# Editing a nanobody against a probable chorismate pyruvate-lyase

The starting design is a nanobody that lies along a helix of its target, a probable chorismate pyruvate-lyase from Propionivibrio, and reaches across to a neighboring loop. All structures and binding outcomes here come from computational prediction, with no experimental measurement behind them.

Target sequence: MAAPSRKPWRRHWPGPRRPAAFRQWLLDDGSLTARLQRRGKFSLRVVAQGLATPTADEAALFGLGPTQQARIREVVLSVDGTPLVFAHTVLPTQPRGPLTRWIARLGNRSLGSMLFRHPGFSRTPLLCQPIDRRGNLHRRAVEALGIAPDTTLWARRSSFAFATQRLLVTEIFSPALWSALAAEAVTKTPQRVRTPESGA

Starting nanobody sequence: QVQLVESGGGLVQPGGSLRLSCAASGFTLRSYFASWVRQAPGEGFEWVSSIFPDGDILDGDSAKGRFTTSRDDAKNTLYLQMSNLQPEDTGVYYCATSRFIFGPGEYDSWGQGTQVTVSS

A model of the two together, with the target as the first chain:
């Protein structure tokens, strides 16, 4: 029976699939935009912005009905021309308030750069989840990031609160980020510290 | 004792294939982020590919479309199947493991390497 798969969003993703050290990128509660900017030439592309029906699990978090629309913004964050993160933001249409106005005026700026600069924002703990072909947002993420559709991706999610409003941000990471980090780890290895055995 | 031993290198003609092995002892390979890394004569290290504990593969640009990384948990061994080899693939191939993925000094253990030479 194909019951709805409701993989949990977890702060700790246990088991052998990904070690705890992998979580540093998924659970760093600082500015993802700032972190990406330190890696090279940052750019942002708006993939979609407007009213749309959120996924069922997003709707449930906001108490929205099954056809009720929300303000949705989707962007791709790139470094040196390589797409690394697909971000999906959900803001309920009511109540209206400062976040309504700010998102409408954001243009090609990242939401994170705005949020971390203003006092009065609060954020829930980051939770993460593996997203496969059957998961919410997977198809949009693989299309936007330009990667193979059978790729399992890792996502993180948190909500932000300001005044009377809440928004939900889901960030889905391209394997290209992990590849870049693996390559950098190798190139930064000094020639003289490399040995055949580690126990010495 | 923790040890990584590469084998399967050799001389091959352009377009040829080789299968490299990396046998791990003294620890469980599946618990680590494991990578193939190569070094051409006179050059620095180049990352080739990696495998996560859960089996996900990361391929570098040199590996895409030509090399396949796999792991046999029962044999505690990492493999690199290389095809369509070209002279620029010549070098010493190492396996390396890390308990922590991403960060300075991330590779804790390295093998001694196996030579791959692609020449007509």
């Amino acid at each position: 029976m194909a019951a709805p798969s409701r993989k949990p969003w977890r702060r700790h993703w246990p088991g052998p699939r990904r070690p705890a050290a992998f979580r540093q990128w998924l659970l760093d509660d600082g500015s993802l935009t700032a972190r990406l900017q330190r890696r090279g030439k940052f750019s942002l592309r708006v993939v979609a912005q407007g009213l749309a029906t959120p996924t069922a699990d997003e709707a449930a978090l906001f108490g929205l009905g099954p056809t009720q629309q929300a303000r949705i913004r989707e962007v791709v964050l790139s470094v040196d021309g390589t797409p690394l993160v697909f971000a999906h933001t959900v803001l309920p249409t009511q109540p209206r308030g400062p976040l309504t106005r700010w998102i409408a005026r954001l243009g090609n700026r990242s939401l994170g750069s705005m949020l971390f600069r203003h006092p009065g924002f609060s954020r829930t703990p980051l939770l993460c989840q593996p997203i496969d072909r059957r998961g919410n947002l997977h198809r949009r993420a693989v299309e936007a990031l330009g990667i193979a559709p059978d790729t399992t991706l890792w996502a993180r999610r948190s909500s932000f609160a300001f005044a009377t409003q809440r928004l939900l941000v889901t960030e889905i990471f391209s394997p290209a980020l992990w590849s870049a980090l693996a390559a950098e780890a190798v190139t930064k290895t000094p020639q003289r510290v490399r040995t055949p055995e580690s126990g010495a | 004792q923790v040890q990584l031993v590469e084998s399967g290198g050799g001389l091959v003609q352009p377009g040829g294939s080789l299968r490299l092995s990396c046998a791990a002892s003294g620890f469980t390979l599946r618990s680590y982020f494991a990578s193939w890394v190569r070094q051409a004569p006179g050059e620095g290290f180049e990352w080739v590919s990696s495998i996560f504990p859960d089996g996900d593969i990361l391929d570098g640009d040199s590996a895409k479309g030509r090399f396949t990384t796999s792991r046999d948990d029962a044999k505690n061994t990492l493999y690199l199947q290389m095809s369509n080899l070209q002279p620029e693939d010549t070098g010493v191939y190492y396996c390396a493991t890390s308990r922590f993925i991403f960060g300075p000094g991330e590779y804790d253990s390295w093998g001694q390497g196996t030579q791959v030479t692609v020449s007509s």

Residues are numbered sequentially along each chain, without an antibody numbering scheme.

The binder's framework residues Val37, Phe45 and Trp47 gather around target Val186, with Trp47 also covering Ser179, Ala182 and Ala183. Phe33 in CDR1 rests on target Ala182. In CDR2, Phe52 meets target Arg18, Phe22 and Trp178, Leu58 lies against Trp178, and Asp54 and Asp56 form salt bridges with Arg18. CDR3 contacts target Ala21, Phe22, Leu181, Ala185 and Val186.

Each round edits the best design so far, called the reference, and is compared with it.

## Round 1: Phe100His and Ile101Phe

In the binder's CDR3, Phe100 packs against target Ala21, while Ile101 only brushes Ala21 and Phe22. With both edited, the design ranks better and becomes the reference.

His100 and Phe101 each make just a glancing contact with target Pro19. That does not explain the gain, and neither edit can be credited separately.

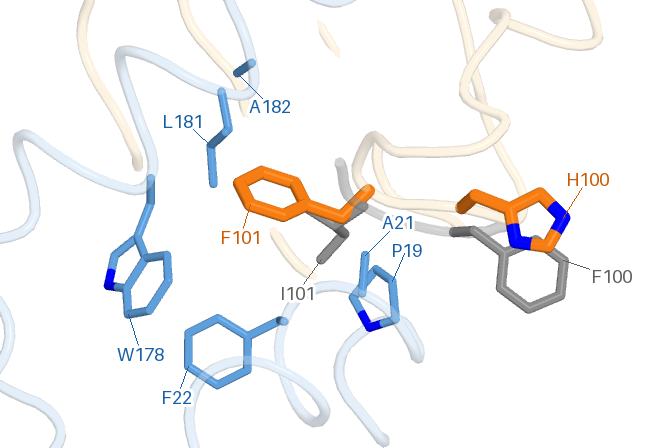
Phe100His and Ile101Phe near target Pro19, Ala21 and Phe22, with old side chains in gray, new ones in orange and target residues in blue. The close-ups each come from a single predicted structure, whose polar contacts are dashed; the text counts only contacts that most of the models share.

## Round 2: Phe101Ile and Glu106Asp

Binder Phe101, which grazes target Pro19, returns to isoleucine, and Glu106, which has no lasting target contact, is shortened to aspartate. The variant is expected to be a weaker binder, so the reference stands.

Ile101 packs against Pro19, Asp106 stays off the target, and binder Trp110 loses contact with target Arg194. Closer packing at one position evidently need not benefit the whole design, though either edit could be responsible.

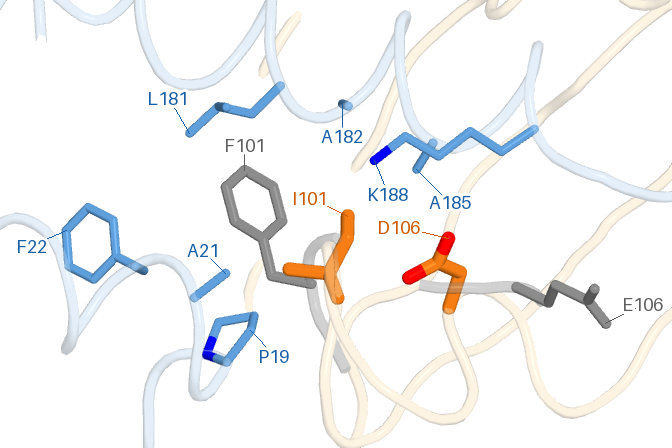
Phe101Ile and Glu106Asp with target Pro19, Ala21, Phe22 and Ala185.

## Round 3: Asp56Pro

Asp56 in the binder's CDR2 lies against target Arg18 and forms a salt bridge with it. Proline here is predicted to be very harmful and is not kept.

The variant has no reliable pose. Proline removes the negative charge and restricts the backbone, and either effect could unsettle the loop facing Arg18.

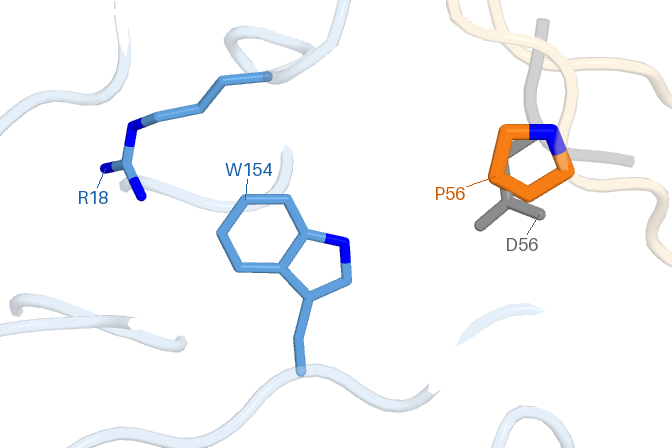
Asp56Pro beside target Arg18 and Trp154.

## Round 4: Leu58Arg

This edit replaces the CDR2 leucine that rests on target Trp178. The design ranks far worse, leaving the reference unchanged.

No convincing placement on the target emerges. Arginine can stack on tryptophan, but here it probably sacrifices a snug hydrophobic contact and brings positive charge into the neighborhood of target Arg18.

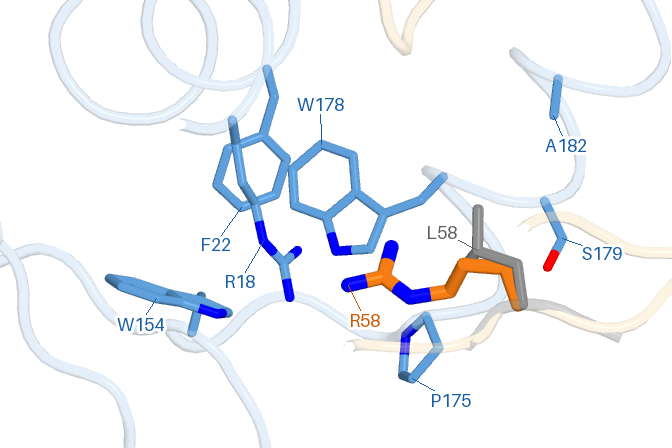
Leu58Arg overlaid on the reference pose, near target Trp178, Arg18 and Phe22.

## Round 5: Tyr107Arg

Tyr107 in the binder's CDR3 packs against target Val186. With arginine in its place, the modelled interface deteriorates, and the edit is dropped.

Arg107 finds no stable partner. Elsewhere, binder Phe45 and Trp110 pick up target Arg192, the backbone of binder Pro104 hydrogen-bonds to target Thr189, and Trp110 leaves Arg194. The new contacts apparently cannot make up for losing an aromatic ring on the helix's nonpolar face.

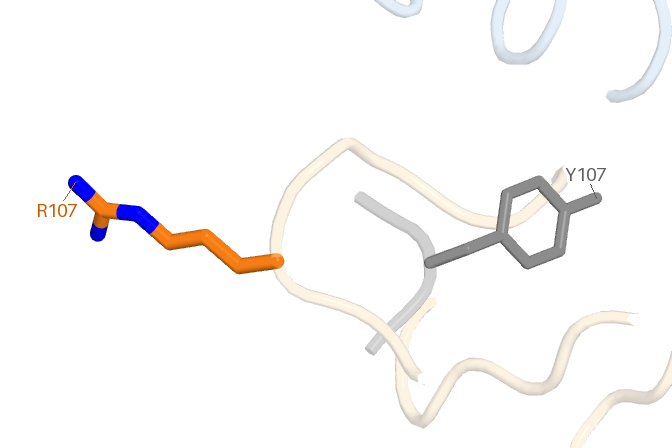
Tyr107Arg, with the old binder laid onto the new pose and no target residue near enough to draw.

## Round 6: Asp56Met and Phe101Ser

Binder Asp56 pairs with target Arg18, and binder Phe101 lightly touches target Pro19. Together, these edits are expected to reduce affinity, and neither is carried forward.

Met56 packs against target Trp178 instead of Arg18, while Ser101 skims Pro19, Ala20 and Ala21. The lost salt bridge is a plausible cost, but removing the ring at 101 may also contribute.

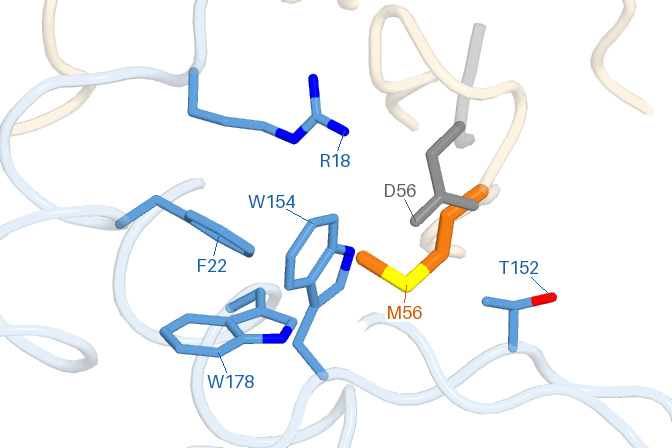
Asp56Met with target Arg18, Trp154 and Trp178.

## Round 7: Asp54His

Asp54 is the other CDR2 carboxylate paired with target Arg18. The histidine variant is expected to be a much weaker binder and is set aside.

Its position on the target is uncertain. Histidine is bulkier and mostly neutral, so it probably cannot replace aspartate's attraction to the arginine, even with Asp56 still present.

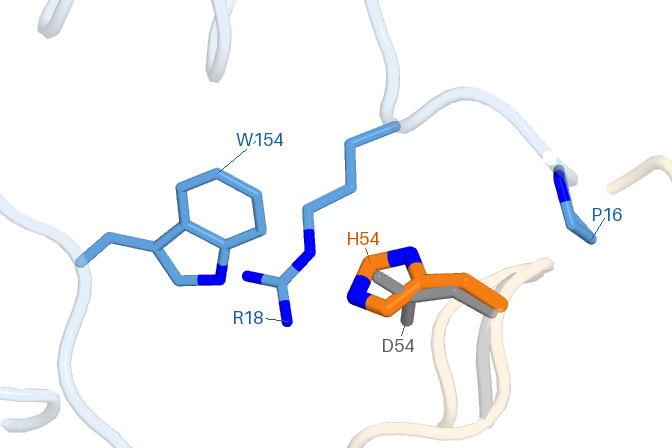
Asp54His overlaid on the reference pose, beside target Pro16, Arg18 and Trp154.

## Round 8: Gly105Leu

Gly105 in the binder's CDR3 has no side chain and makes only faint contact with target Ala185. With leucine, the modelled interface improves greatly, and this design becomes the reference.

Leu105 packs against target Pro19, Phe22 and Ala185, and the pose shifts. Binder Phe33 gains target Phe22, while binder Phe101 packs against target Arg17 and forms a backbone-to-backbone hydrogen bond with Ala20. Binder Phe52 gives up target Pro19, and binder Phe102 gives up Leu181.

Leucine likely fills a hydrophobic space between two target segments that are distant in sequence. It may also steady a loop that glycine left flexible.

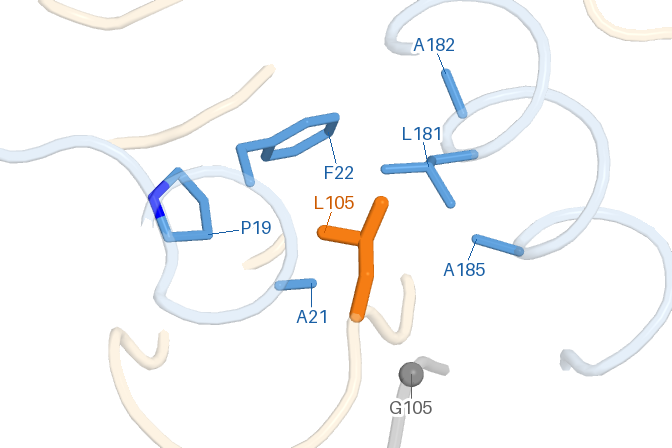
Gly105Leu among target Pro19, Phe22, Leu181 and Ala185.

## Round 9: Tyr107Asp

In the shifted pose, binder Tyr107 covers target Ala185 and Val186 and hydrogen-bonds to the backbone of Ala182. Aspartate ranks far worse, so tyrosine stays.

The complex cannot be modelled with confidence. Both a positive and a negative replacement have now fared poorly, suggesting that this surface suits a large, uncharged ring.

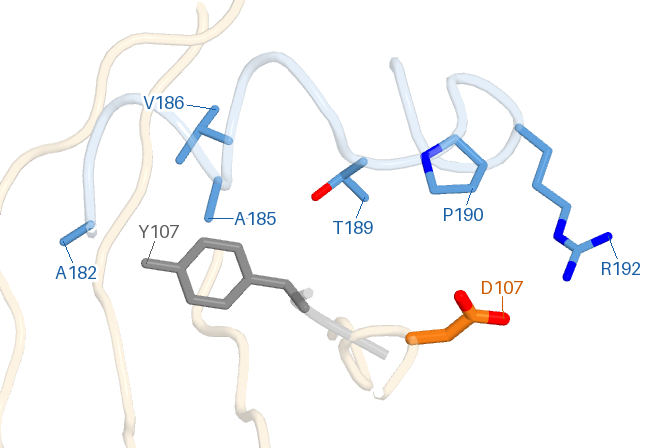
Tyr107Asp overlaid on the reference pose, near target Ala182, Ala185, Val186 and Thr189.

## Round 10: Arg30Gly and Arg99Ile

Arg30 in the binder's CDR1 grazes target Pro16, and Arg99 in CDR3 has no persistent target contact. The pair of edits is predicted to be helpful, and both enter the reference.

Neither new residue keeps contact with the target, and a backbone hydrogen bond from binder Phe101 to target Arg23 disappears. The contacts therefore offer no explanation. Shedding positive charge might ease the approach to an arginine-rich site, but that is conjecture, and the edits' separate effects are unknown.

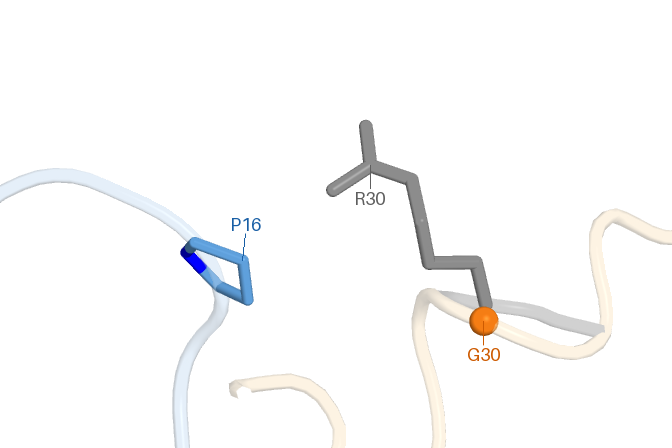
Arg30Gly next to target Pro16.

## Round 11: Phe33Ala

Phe33 in the binder's CDR1 now sits against target Pro19, Phe22 and Ala182. Trimming it to alanine is expected to reduce affinity sharply, and the reference is retained.

No dependable pose is found. A methyl group probably leaves a cavity where the ring spanned these nonpolar residues.

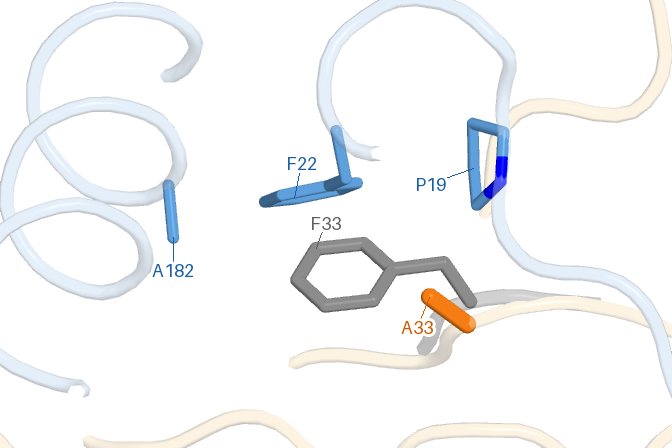
Phe33Ala overlaid on the reference pose, facing target Pro19, Phe22 and Ala182.

## Round 12: Asp54Met and Gly103Phe

Binder Asp54 holds its salt bridge to target Arg18, while Gly103 in CDR3 just reaches target Ala20 and Ala21. The combination ranks far worse and is discarded.

The variant settles into no trustworthy pose. Losing the charge at 54 could be enough, as round 7 suggests, so the effect of a ring at 103 remains unknown.

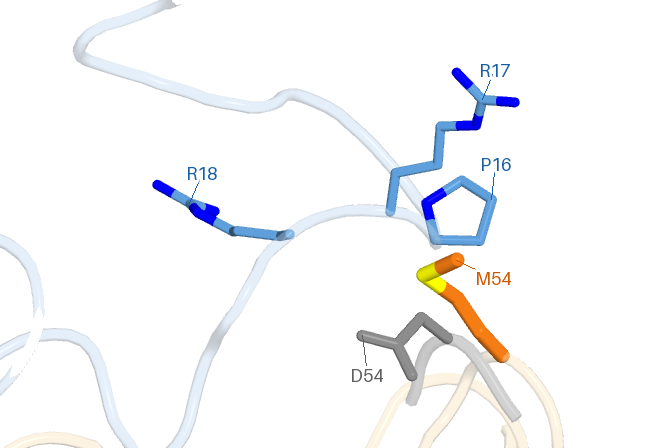
Asp54Met beside target Pro16, Arg17 and Arg18.

## Round 13: Asp54Ile

Here the binder's Asp54, partner of target Arg18, is changed alone to a branched hydrophobic residue. The modelled interface deteriorates badly, and aspartate remains.

Ile54 only brushes target Arg18 and Trp154, and binder Asp56 loses its own salt bridge too. Asp54 may thus help hold the arginine where both carboxylates can reach it.

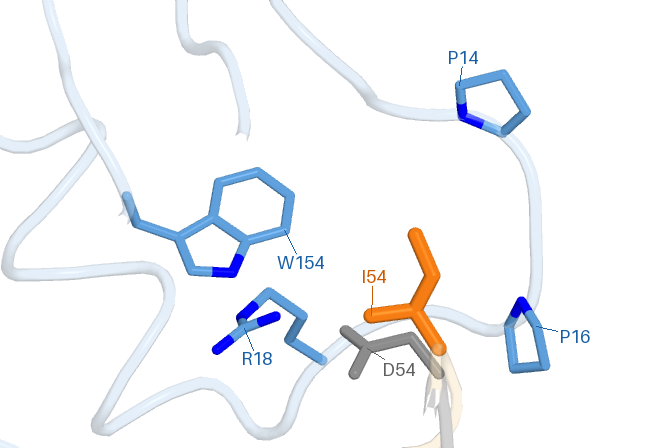
Asp54Ile with target Pro16, Arg18 and Trp154.

## Round 14: Phe33Trp

This edit enlarges the binder ring that contacts target Pro19, Phe22 and Ala182. It is predicted to be strongly harmful and is not adopted.

Trp33 touches the same residues, but its surroundings rearrange. Binder Phe52 trades target Trp178 for Pro19, and binder Pro53 loses target Pro16, while binder Asp56 and Leu105 gain packing on target Arg18 and Ala21, respectively. The larger ring may displace CDR2. Taken with the alanine result, this points to a space sized for phenylalanine.

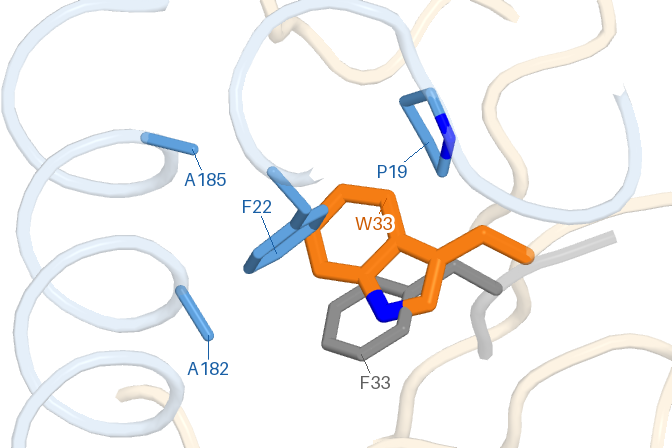
Phe33Trp against target Pro19, Phe22, Ala182 and Ala185.

## Round 15: Ser50Leu

Ser50 in the binder's CDR2 makes slight contact with target Ala182. With leucine there, the design is expected to be a far weaker binder, and serine is kept.

The prediction yields no clear binding arrangement. Binder Phe33 and Trp47 already press on Ala182, so leucine probably has too little room. A light contact does not always signal space to fill.

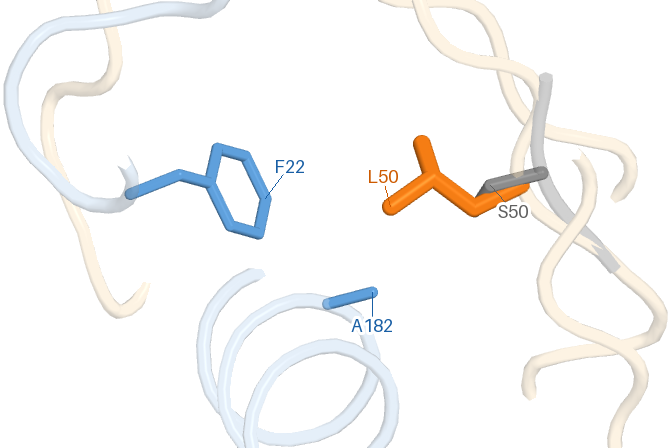
Ser50Leu overlaid on the reference pose, near target Phe22 and Ala182.

## Round 16: Phe33Ser and Asp56Asn

Binder Phe33 packs against target Pro19, Phe22 and Ala182, and binder Asp56 pairs with target Arg18. Editing both gives a design that ranks far worse, and the reference holds.

Its pose is unresolved. Serine gives up the ring and asparagine the charge. Since shrinking Phe33 alone was already very costly, the contribution of Asn56 cannot be judged.

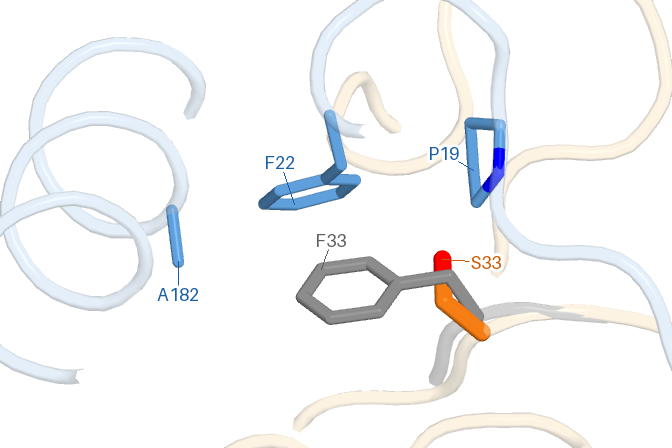
Phe33Ser overlaid on the reference pose, facing target Pro19, Phe22 and Ala182.

## The final design

The best design is the one from round 10, carrying Arg30Gly, Arg99Ile, Phe100His, Ile101Phe and Gly105Leu. It ranks far better than the start, and its interface is predicted with confidence.

Final nanobody sequence: QVQLVESGGGLVQPGGSLRLSCAASGFTLGSYFASWVRQAPGEGFEWVSSIFPDGDILDGDSAKGRFTTSRDDAKNTLYLQMSNLQPEDTGVYYCATSIHFFGPLEYDSWGQGTQVTVSS

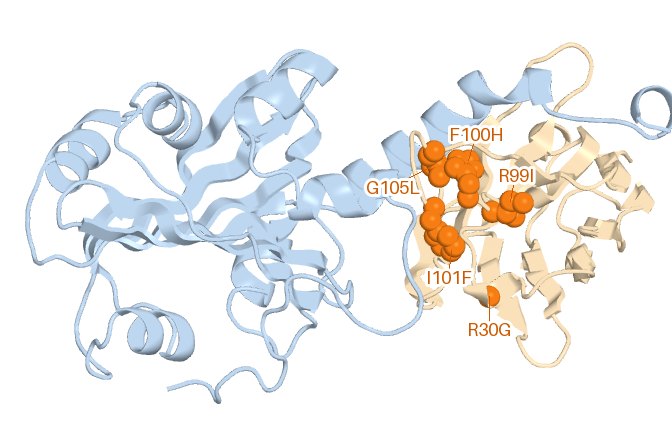
The final complex, with the target in pale blue, the binder in pale orange and side chains that differ from the start as orange spheres.

## What this target wants from a binder

The predictions favor close hydrophobic cover of target Pro19, Phe22, Ala182 and Ala185. Binder Leu105 gives the clearest gain here, alongside a phenylalanine at 33 that neither alanine nor tryptophan can replace. Along the helix, they favor binder Leu58 on target Trp178 and Tyr107 over Ala185, Val186 and Thr189. Binder Val37, Phe45, Trp47 and Phe52 also carry the interface, though none was varied.

At target Arg18, the predictions favor aspartates at binder positions 54 and 56, with the firmer evidence at 54. Binder Phe101 hydrogen-bonds through its backbone to target Ala20, but its side-chain benefit was never isolated, nor were those of Gly30, Ile99 and His100.

The changes to avoid, by these predictions, are neutralizing Asp54, placing proline at 56, putting arginine at 58 or either charge at 107, resizing Phe33, and adding bulk at Ser50.